Minibinder design against a Stappia oxidoreductase

The target is an oxidoreductase from Stappia.

Target sequence: MVLLCLASASGVAAGQRADGVVLTIDGKIAGEGPRQFTLDDLEAMERESFTTWTPWHDAPVTFEGVPLAALMKHVGARGHLVSAKALNNYYVEYRDFDFARYKPIVAYKADGAYMEISDKGPLFVIFPFDSDPELRSATYLALSIWQLRWMTVQ

Starting binder sequence: MRKLSLKEIRKELKLLIKFLKKLKNVFKNNPQAKGKVLAFFKYLAEIAEQNPKLSEEDKEDVRKIIKLFKELGVKEKKLEKLKKAFKVD

This is the structural model for those sequences.
């Protein structure tokens, strides 16, 4: 009886946290076939966090996620073009892009909480706009992408 | 967060025109794309409202952006508020 109640309360809103594949990466990467990631897979990788203003929020937000540079290294990306596509078909192209210089992350948390699909989740490519004056530009706002689902290395 | 300079605002207006033309041609009615650039344009409008020194070329760029947003279905009342903030006709 008591054990059942403890088991029922054991997870962070487990029914609301995405438990399946949230990101698929394919193309010119190491190994055979696409790489697929759950939130557990992403949270096991290198983690970065920053607080930043955005034009989409009323106050600064603390984002937590995987550095995009680290993710590309993890999959052994060997191309010149990284295409990223959202659930609603918005896409961006990172052509010869210096991920280590500009330090975008694939965020899976905002202000300590997982982001739901209805609230720009589960994954949000976001730049640390407050850390570098160059980032406060339409260029990097357009290169940010919420509801990220697919990436292709070419 | 520091305010954008007049030179930076001018540069960003030209970048917005470029993105809106791409958005119109490639991402017609995409809520994420439209929402992103509209939010940034509103941010620029807030800064410009405190800076009365936009040139006539800058104001023409603002008018072009307004026209592109109208073509993307942004409501006329919102567009009039933005024109007022940039001090354009």
């Amino acid at each position: 009886m008591v054990l059942l109640c403890l088991a029922s309360a054991s997870g962070v809103a487990a029914g609301q946290r995405a438990d399946g594949v949230v990101l698929t990466i394919d193309g010119k990467i190491a190994g055979e076939g696409p790489r697929q990631f759950t939130l557990d897979d992403l949270e096991a990788m290198e983690r970065e966090s920053f607080t930043t203003w955005t034009p989409w929020h009323d106050a600064p937000v603390t984002f937590e996620g995987v550095p995009l540079a680290a993710l590309m290294k993890h999959v052994g990306a060997r191309g010149h073009l990284v295409s990223a596509k959202a659930l609603n078909n918005y896409y961006v192209e990172y052509r010869d892009f210096d991920f280590a210089r500009y330090k975008p992350i694939v965020a899976y948390k905002a202000d300590g909480a997982y982001m739901e699909i209805s609230d720009k989740g589960p994954l949000f490519v976001i730049f640390p706009f407050d850390s570098d004056p160059e980032l406060r530009s339409a260029t990097y706002l357009a290169l940010s992408i919420w509801q990220l689902r697919w990436m292709t290395v070419q | 967060m520091r305010k954008l300079s007049l030179k930076e605002i001018r540069k960003e207006l030209k970048l917005l025109i470029k993105f809106l033309k791409k958005l119109k041609n490639v991402f017609k009615n995409n809520p994420q794309a439209k929402g992103k650039v509209l939010a940034f344009f509103k941010y620029l409008a807030e800064i410009a409202e405190q800076n009365p020194k936009l040139s006539e070329e800058d104001k023409e760029d603002v008018r072009k952006i307004i026209k592109l947003f109208k073509e993307l279905g942004v409501k006329e009342k919102k567009l009039e508020k933005l024109k007022k903030a940039f001090k354009v006709d």

All structures and shifts in binding described here are computed predictions, not experimental observations.

Trial 1. The binder changes from G to E at position 35, in helix 2, and ranks far better than the starting design. Glycine has no side chain and makes no lasting contact. Glutamate forms a salt bridge with the target's K120 and rests against its W146, so the gain probably comes from reaching an opposite charge while covering part of an aromatic ring. This variant becomes the baseline.

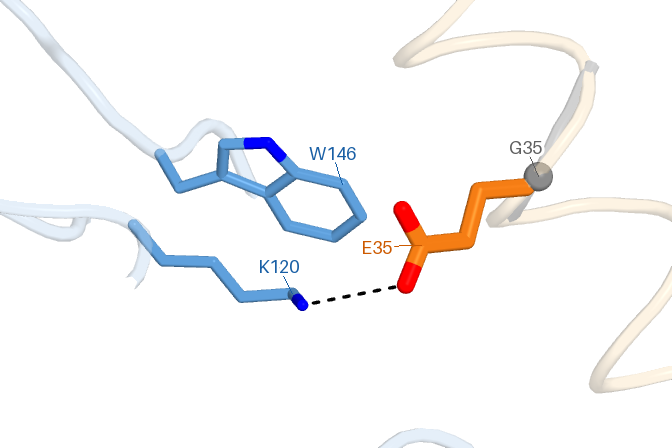
G to E at position 35 beside target K120 and W146, with the old residue in gray, the new one in orange and the target's residues in blue. Only one of the repeated predictions is pictured each time, with dashes for its possible hydrogen bonds; the text follows the consensus of the predictions, so the two can differ.

Trial 2. With F to H at position 19, in helix 1, the design is expected to be a much weaker binder than the baseline. Phenylalanine lies against target A142, whereas the smaller, more polar histidine only grazes target A138 and probably suits this nonpolar patch less well. Binder E12 also loses its hydrogen bond to target S137, and binder F27 leaves target Y90 and Y91. F19 stays.

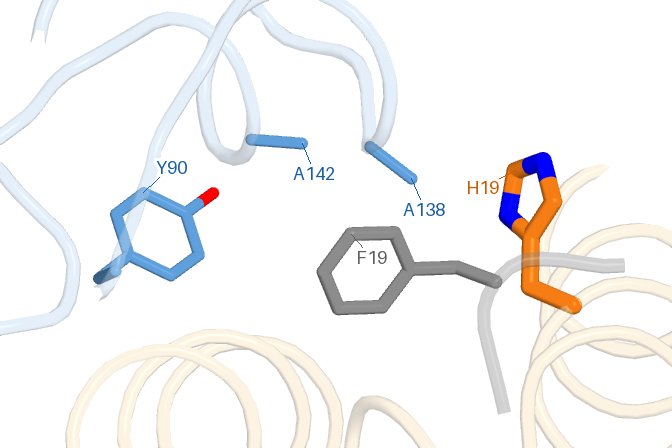
F to H at position 19, with target Y90, A138 and A142.

Trial 3. L to I at position 6, in helix 1, ranks about level with the baseline. Neither side chain keeps in contact with the target, so exchanging these similar hydrophobic residues plausibly leaves the interface alone. The change is not carried forward.

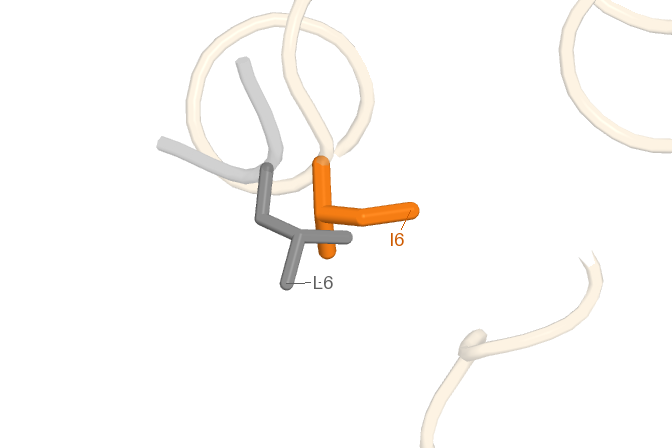
L to I at position 6, with no target residue near enough to show.

Trial 4. F to R at position 40, in helix 2, underperforms the baseline in silico by a wide margin. Phenylalanine covers target S137, A138 and L141. Arginine still meets S137 and A138 and adds a hydrogen bond to the backbone of target R136, but gives up L141. Binder E12 and Q32 lose hydrogen bonds too. The new polar contact apparently cannot make up for these losses, and F40 is retained.

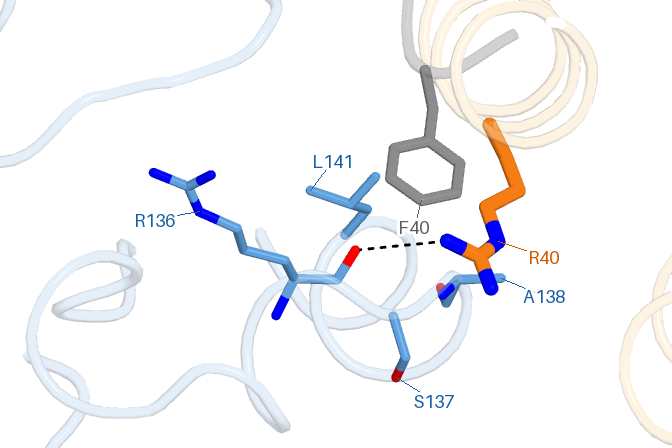
F to R at position 40, with target R136, S137, A138 and L141.

Trial 5. Changing L to Y at position 15, in helix 1, makes the design rank worse. Leucine only skims target S137, A138 and T139. Tyrosine sits more fully against A138 and T139, but the hydrogen bond from binder E12 to target S137 disappears. The larger ring may disturb that neighbouring interaction. The baseline keeps L15.

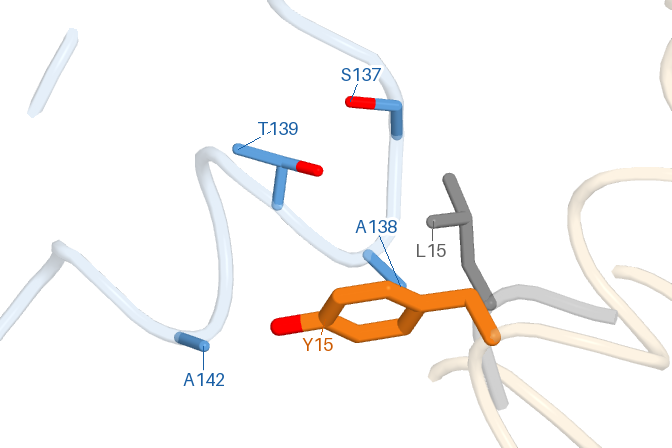
L to Y at position 15, with target S137, A138, T139 and A142.

Trial 6. Q to E at position 32, in helix 2, ranks far worse than the baseline. Glutamine hydrogen bonds to target N88 and the backbone of target W146 while nestling against Y90 and W146. The variant cannot be placed reliably on the target, so its contacts are unknown. Glutamate adds a charge and lacks the amide's hydrogen bond donor, either of which could be costly here. Q32 remains.

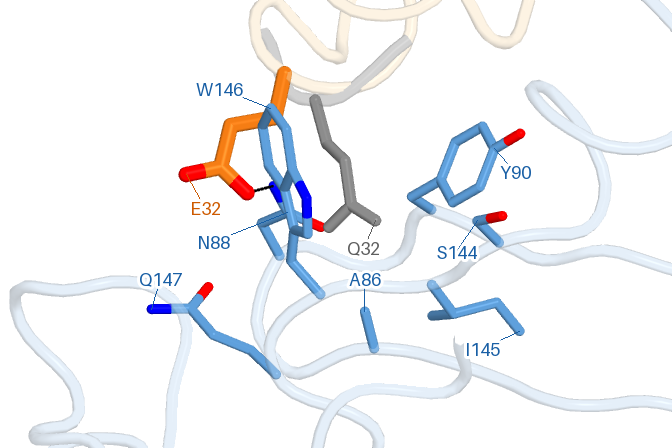
Q to E at position 32, with target residues including N88, Y90 and W146.

Trial 7. The variant with F to D at position 40 is expected to be a far weaker binder. Phenylalanine contacts target S137, A138 and L141, whereas aspartate yields no dependable bound arrangement. Since both a positive and a negative residue fare poorly, this site probably needs a hydrophobic side chain. The change is dropped.

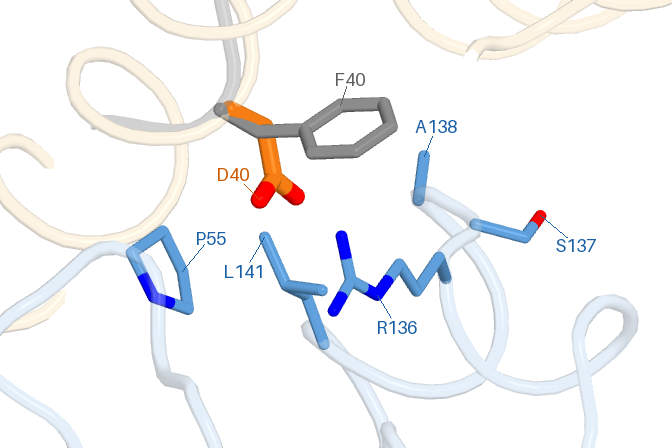
F to D at position 40, with the variant overlaid on the baseline's pose near target P55, R136, S137, A138 and L141.

Trial 8. After E to F at position 12, in helix 1, the design underperforms in silico. Glutamate hydrogen bonds to target S137 and the backbone of target A138. Phenylalanine can make neither bond and simply leans on A138. Other contacts shift both ways: binder K36 gains a hydrogen bond to target Y90, for example, while binder Q32 loses its bond to target N88. The loss of glutamate's bonds is a likely cause, and E12 is kept.

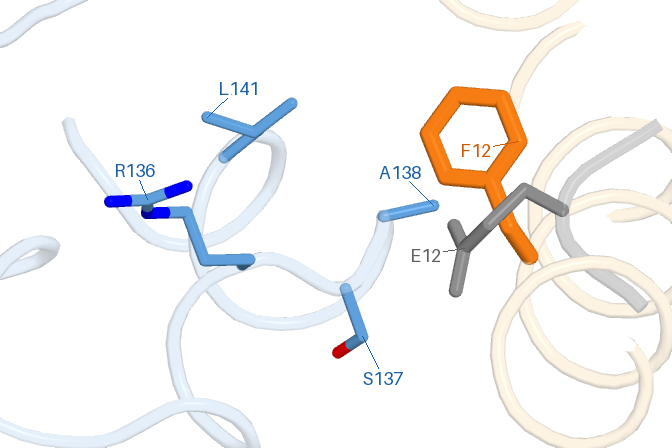
E to F at position 12, with target R136, S137, A138 and L141.

Trial 9. Y to L at position 43, in helix 2, greatly outperforms the baseline in silico. Tyrosine rests on target W53, while leucine settles against target A138 and L141. Binder L16 also gains contact with target A138, and binder F19 with target A138 and T139. The smaller, branched side chain seems to let both helices close around this patch. That apparently outweighs losing binder Q32's hydrogen bond to target N88 and binder K36's packing against target Y90 and L141. The new baseline carries E35 and L43.

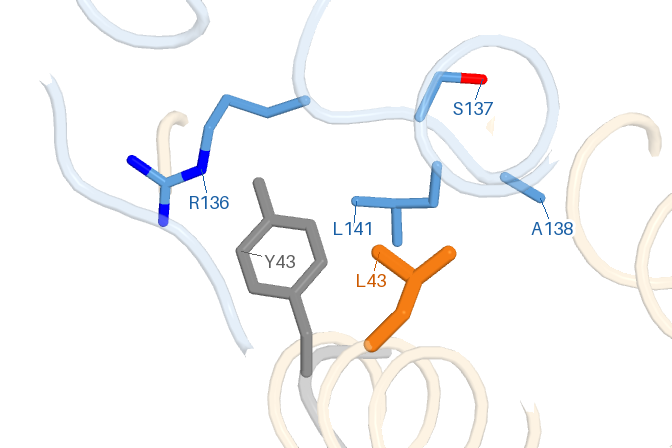
Y to L at position 43, with the old binder overlaid on the new pose near target R136, S137, A138 and L141.

Trial 10. The design ranks far worse with F to I at position 27, in the loop after helix 1. Phenylalanine lies against target Y90 and Y91, but isoleucine holds no persistent contact, and binder E12, L16 and L23 lose interactions as well. Hydrophobicity alone seems insufficient, as the tyrosines probably call for the reach and flat face of a ring. F27 stays.

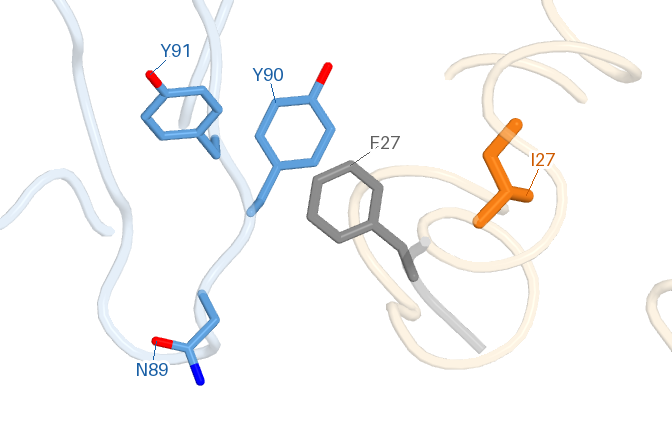
F to I at position 27, with target N89, Y90 and Y91.

Trial 11. L to F at position 43 is expected to give a much weaker binder than the baseline. Leucine's contacts with target A138 and L141 vanish, and phenylalanine finds no stable replacement. Binder K36 gains contacts, but binder L16, L23 and E35 lose some. With tyrosine also ranking far below leucine, an aromatic ring appears to fit this spot poorly. L43 is retained.

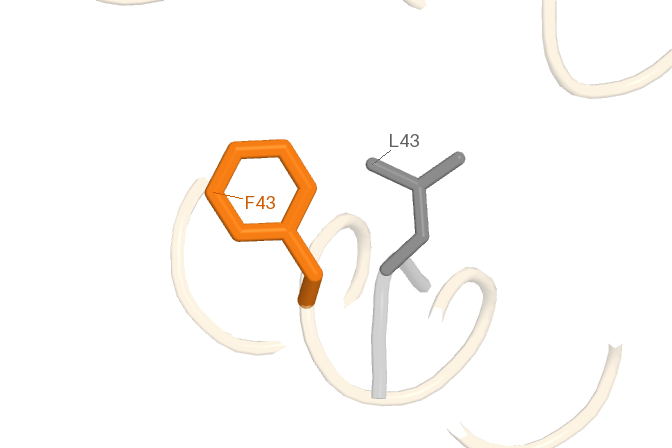
L to F at position 43, with the old binder overlaid on the new pose and no target residue near enough to show.

Trial 12. F to H at position 19, now made alongside L43, heavily underperforms in silico. In this baseline phenylalanine spans target A138, T139 and A142, and histidine holds on to none of them. Binder E12 also loses its hydrogen bonds to target S137 and A138, although binder Q32 and K36 add contacts. The similar result in both backgrounds suggests that a nonpolar ring here helps seat helix 1. The baseline is unchanged.

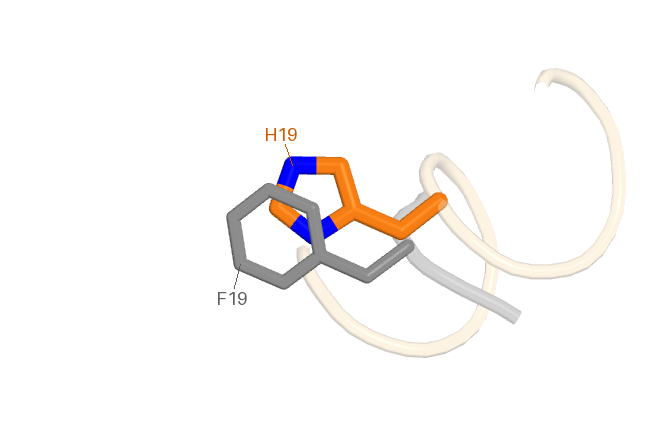
F to H at position 19, with the old binder superimposed on the new pose and no target residue within drawing range.

Trial 13. Shortening the side chain from E to D at position 35 leaves the ranking essentially unchanged. Aspartate preserves the salt bridge to target K120, the contact with target W146 and the hydrogen bond from its own backbone to target W56. The negative charge seems to matter more than the exact length. E35 stays in the baseline.

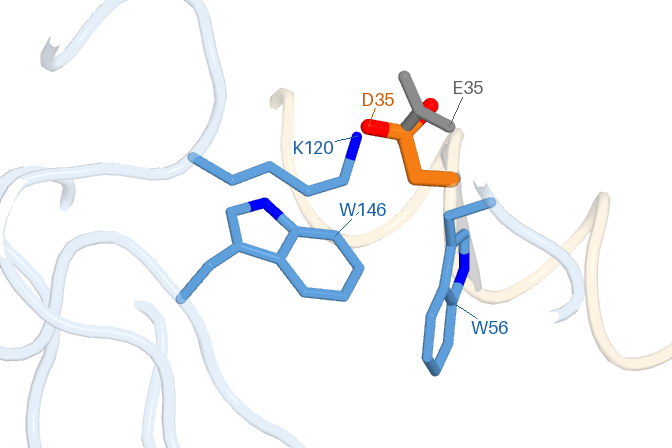
E to D at position 35, with target W56, K120 and W146.

Trial 14. P to H at position 31, at the start of helix 2, performs on a par with the baseline in silico. Both residues merely brush target N88, which suggests a peripheral position. Binder Q32 picks up contact with target I145, and binder K36 with target L141, without evident benefit. The change is not adopted.

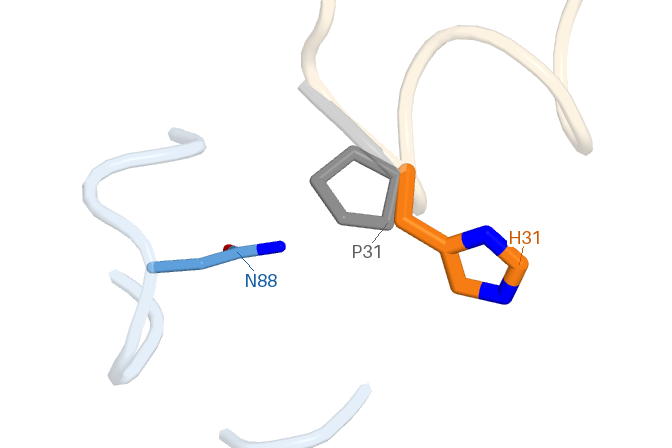
P to H at position 31, with target N88.

Trial 15. With K to L at position 42, in helix 2, the design ranks far worse. Lysine lies along target P55 and hydrogen bonds to its backbone. Leucine's side chain cannot donate that bond and hardly reaches P55. The binder shifts on the target, and its E12 loses hold of target S137 and A138 while its K36 gains contacts. K42 may therefore help set the binder's orientation, and it is kept.

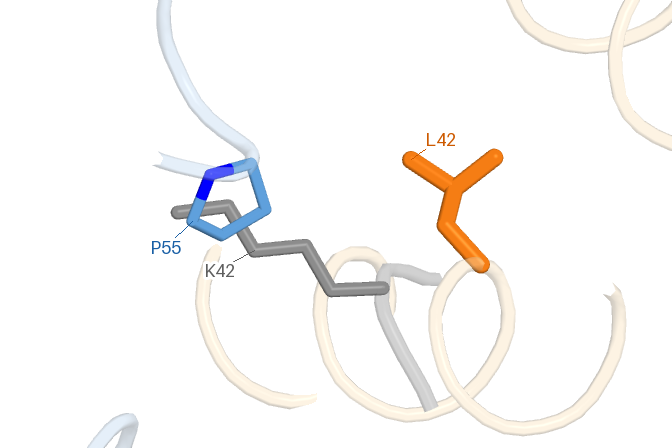
K to L at position 42, with the old binder overlaid on the new pose near target P55.

Trial 16. The variant with Q to S at position 32 is expected to bind about as well as the baseline. Glutamine contacts target Y90 and W146 and hydrogen bonds to the W146 backbone. Serine touches the same residues and hydrogen bonds to target N88 and W146, while binder K36 gains a bond to the backbone of target L141. Set beside the glutamate result, this suggests that a neutral hydrogen bond donor matters more than size. Q32 remains.

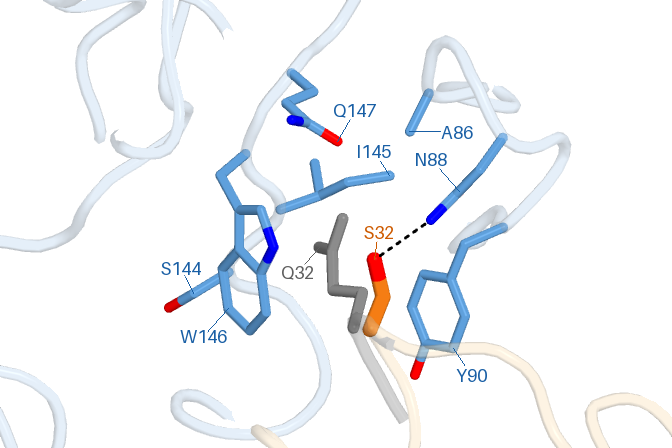
Q to S at position 32, with target residues including N88, Y90 and W146.

The best design overall comes from trial 9 and combines G to E at position 35 with Y to L at position 43. It ranks far better than the starting design, and its interface is predicted with confidence.

Final binder sequence: MRKLSLKEIRKELKLLIKFLKKLKNVFKNNPQAKEKVLAFFKLLAEIAEQNPKLSEEDKEDVRKIIKLFKELGVKEKKLEKLKKAFKVD

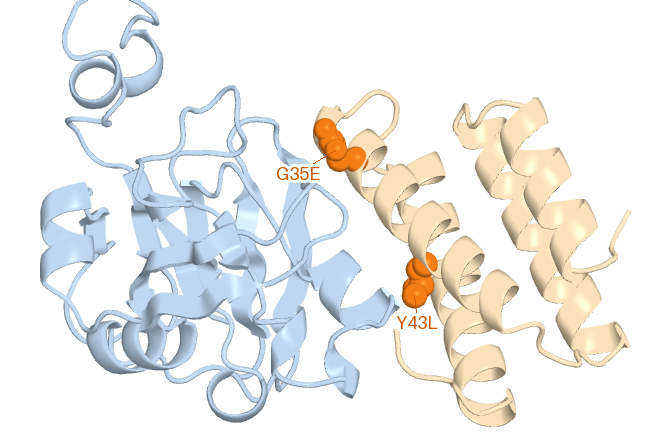
The whole final complex, with the target in pale blue, the binder in pale orange and the side chains that differ from the start as orange spheres.

Against this target, the predictions favor nonpolar side chains over the helical patch formed by its A138, T139, L141 and A142. Binder F19, F40 and L43 supply them, supported by L16, and position 43 does much better with leucine than with either aromatic residue tried. At target Y90 and Y91 the preference is instead for a ring, provided by binder F27.

Around these patches, the predictions favor well-matched polar groups on the binder. Position 35 takes E or D facing target K120, and position 32 takes a neutral Q or S beside target W146. Binder E12 bonds to target S137 and the A138 backbone, and binder K42 to the backbone of target P55. Binder positions 6 and 31 tolerate the changes tried.

The predictions argue against a charge at binder position 40, glutamate at 32, histidine at 19, isoleucine at 27, tyrosine at 15, aromatic rings at 43, and hydrophobic replacements for the hydrogen-bonding side chains at 12 and 42.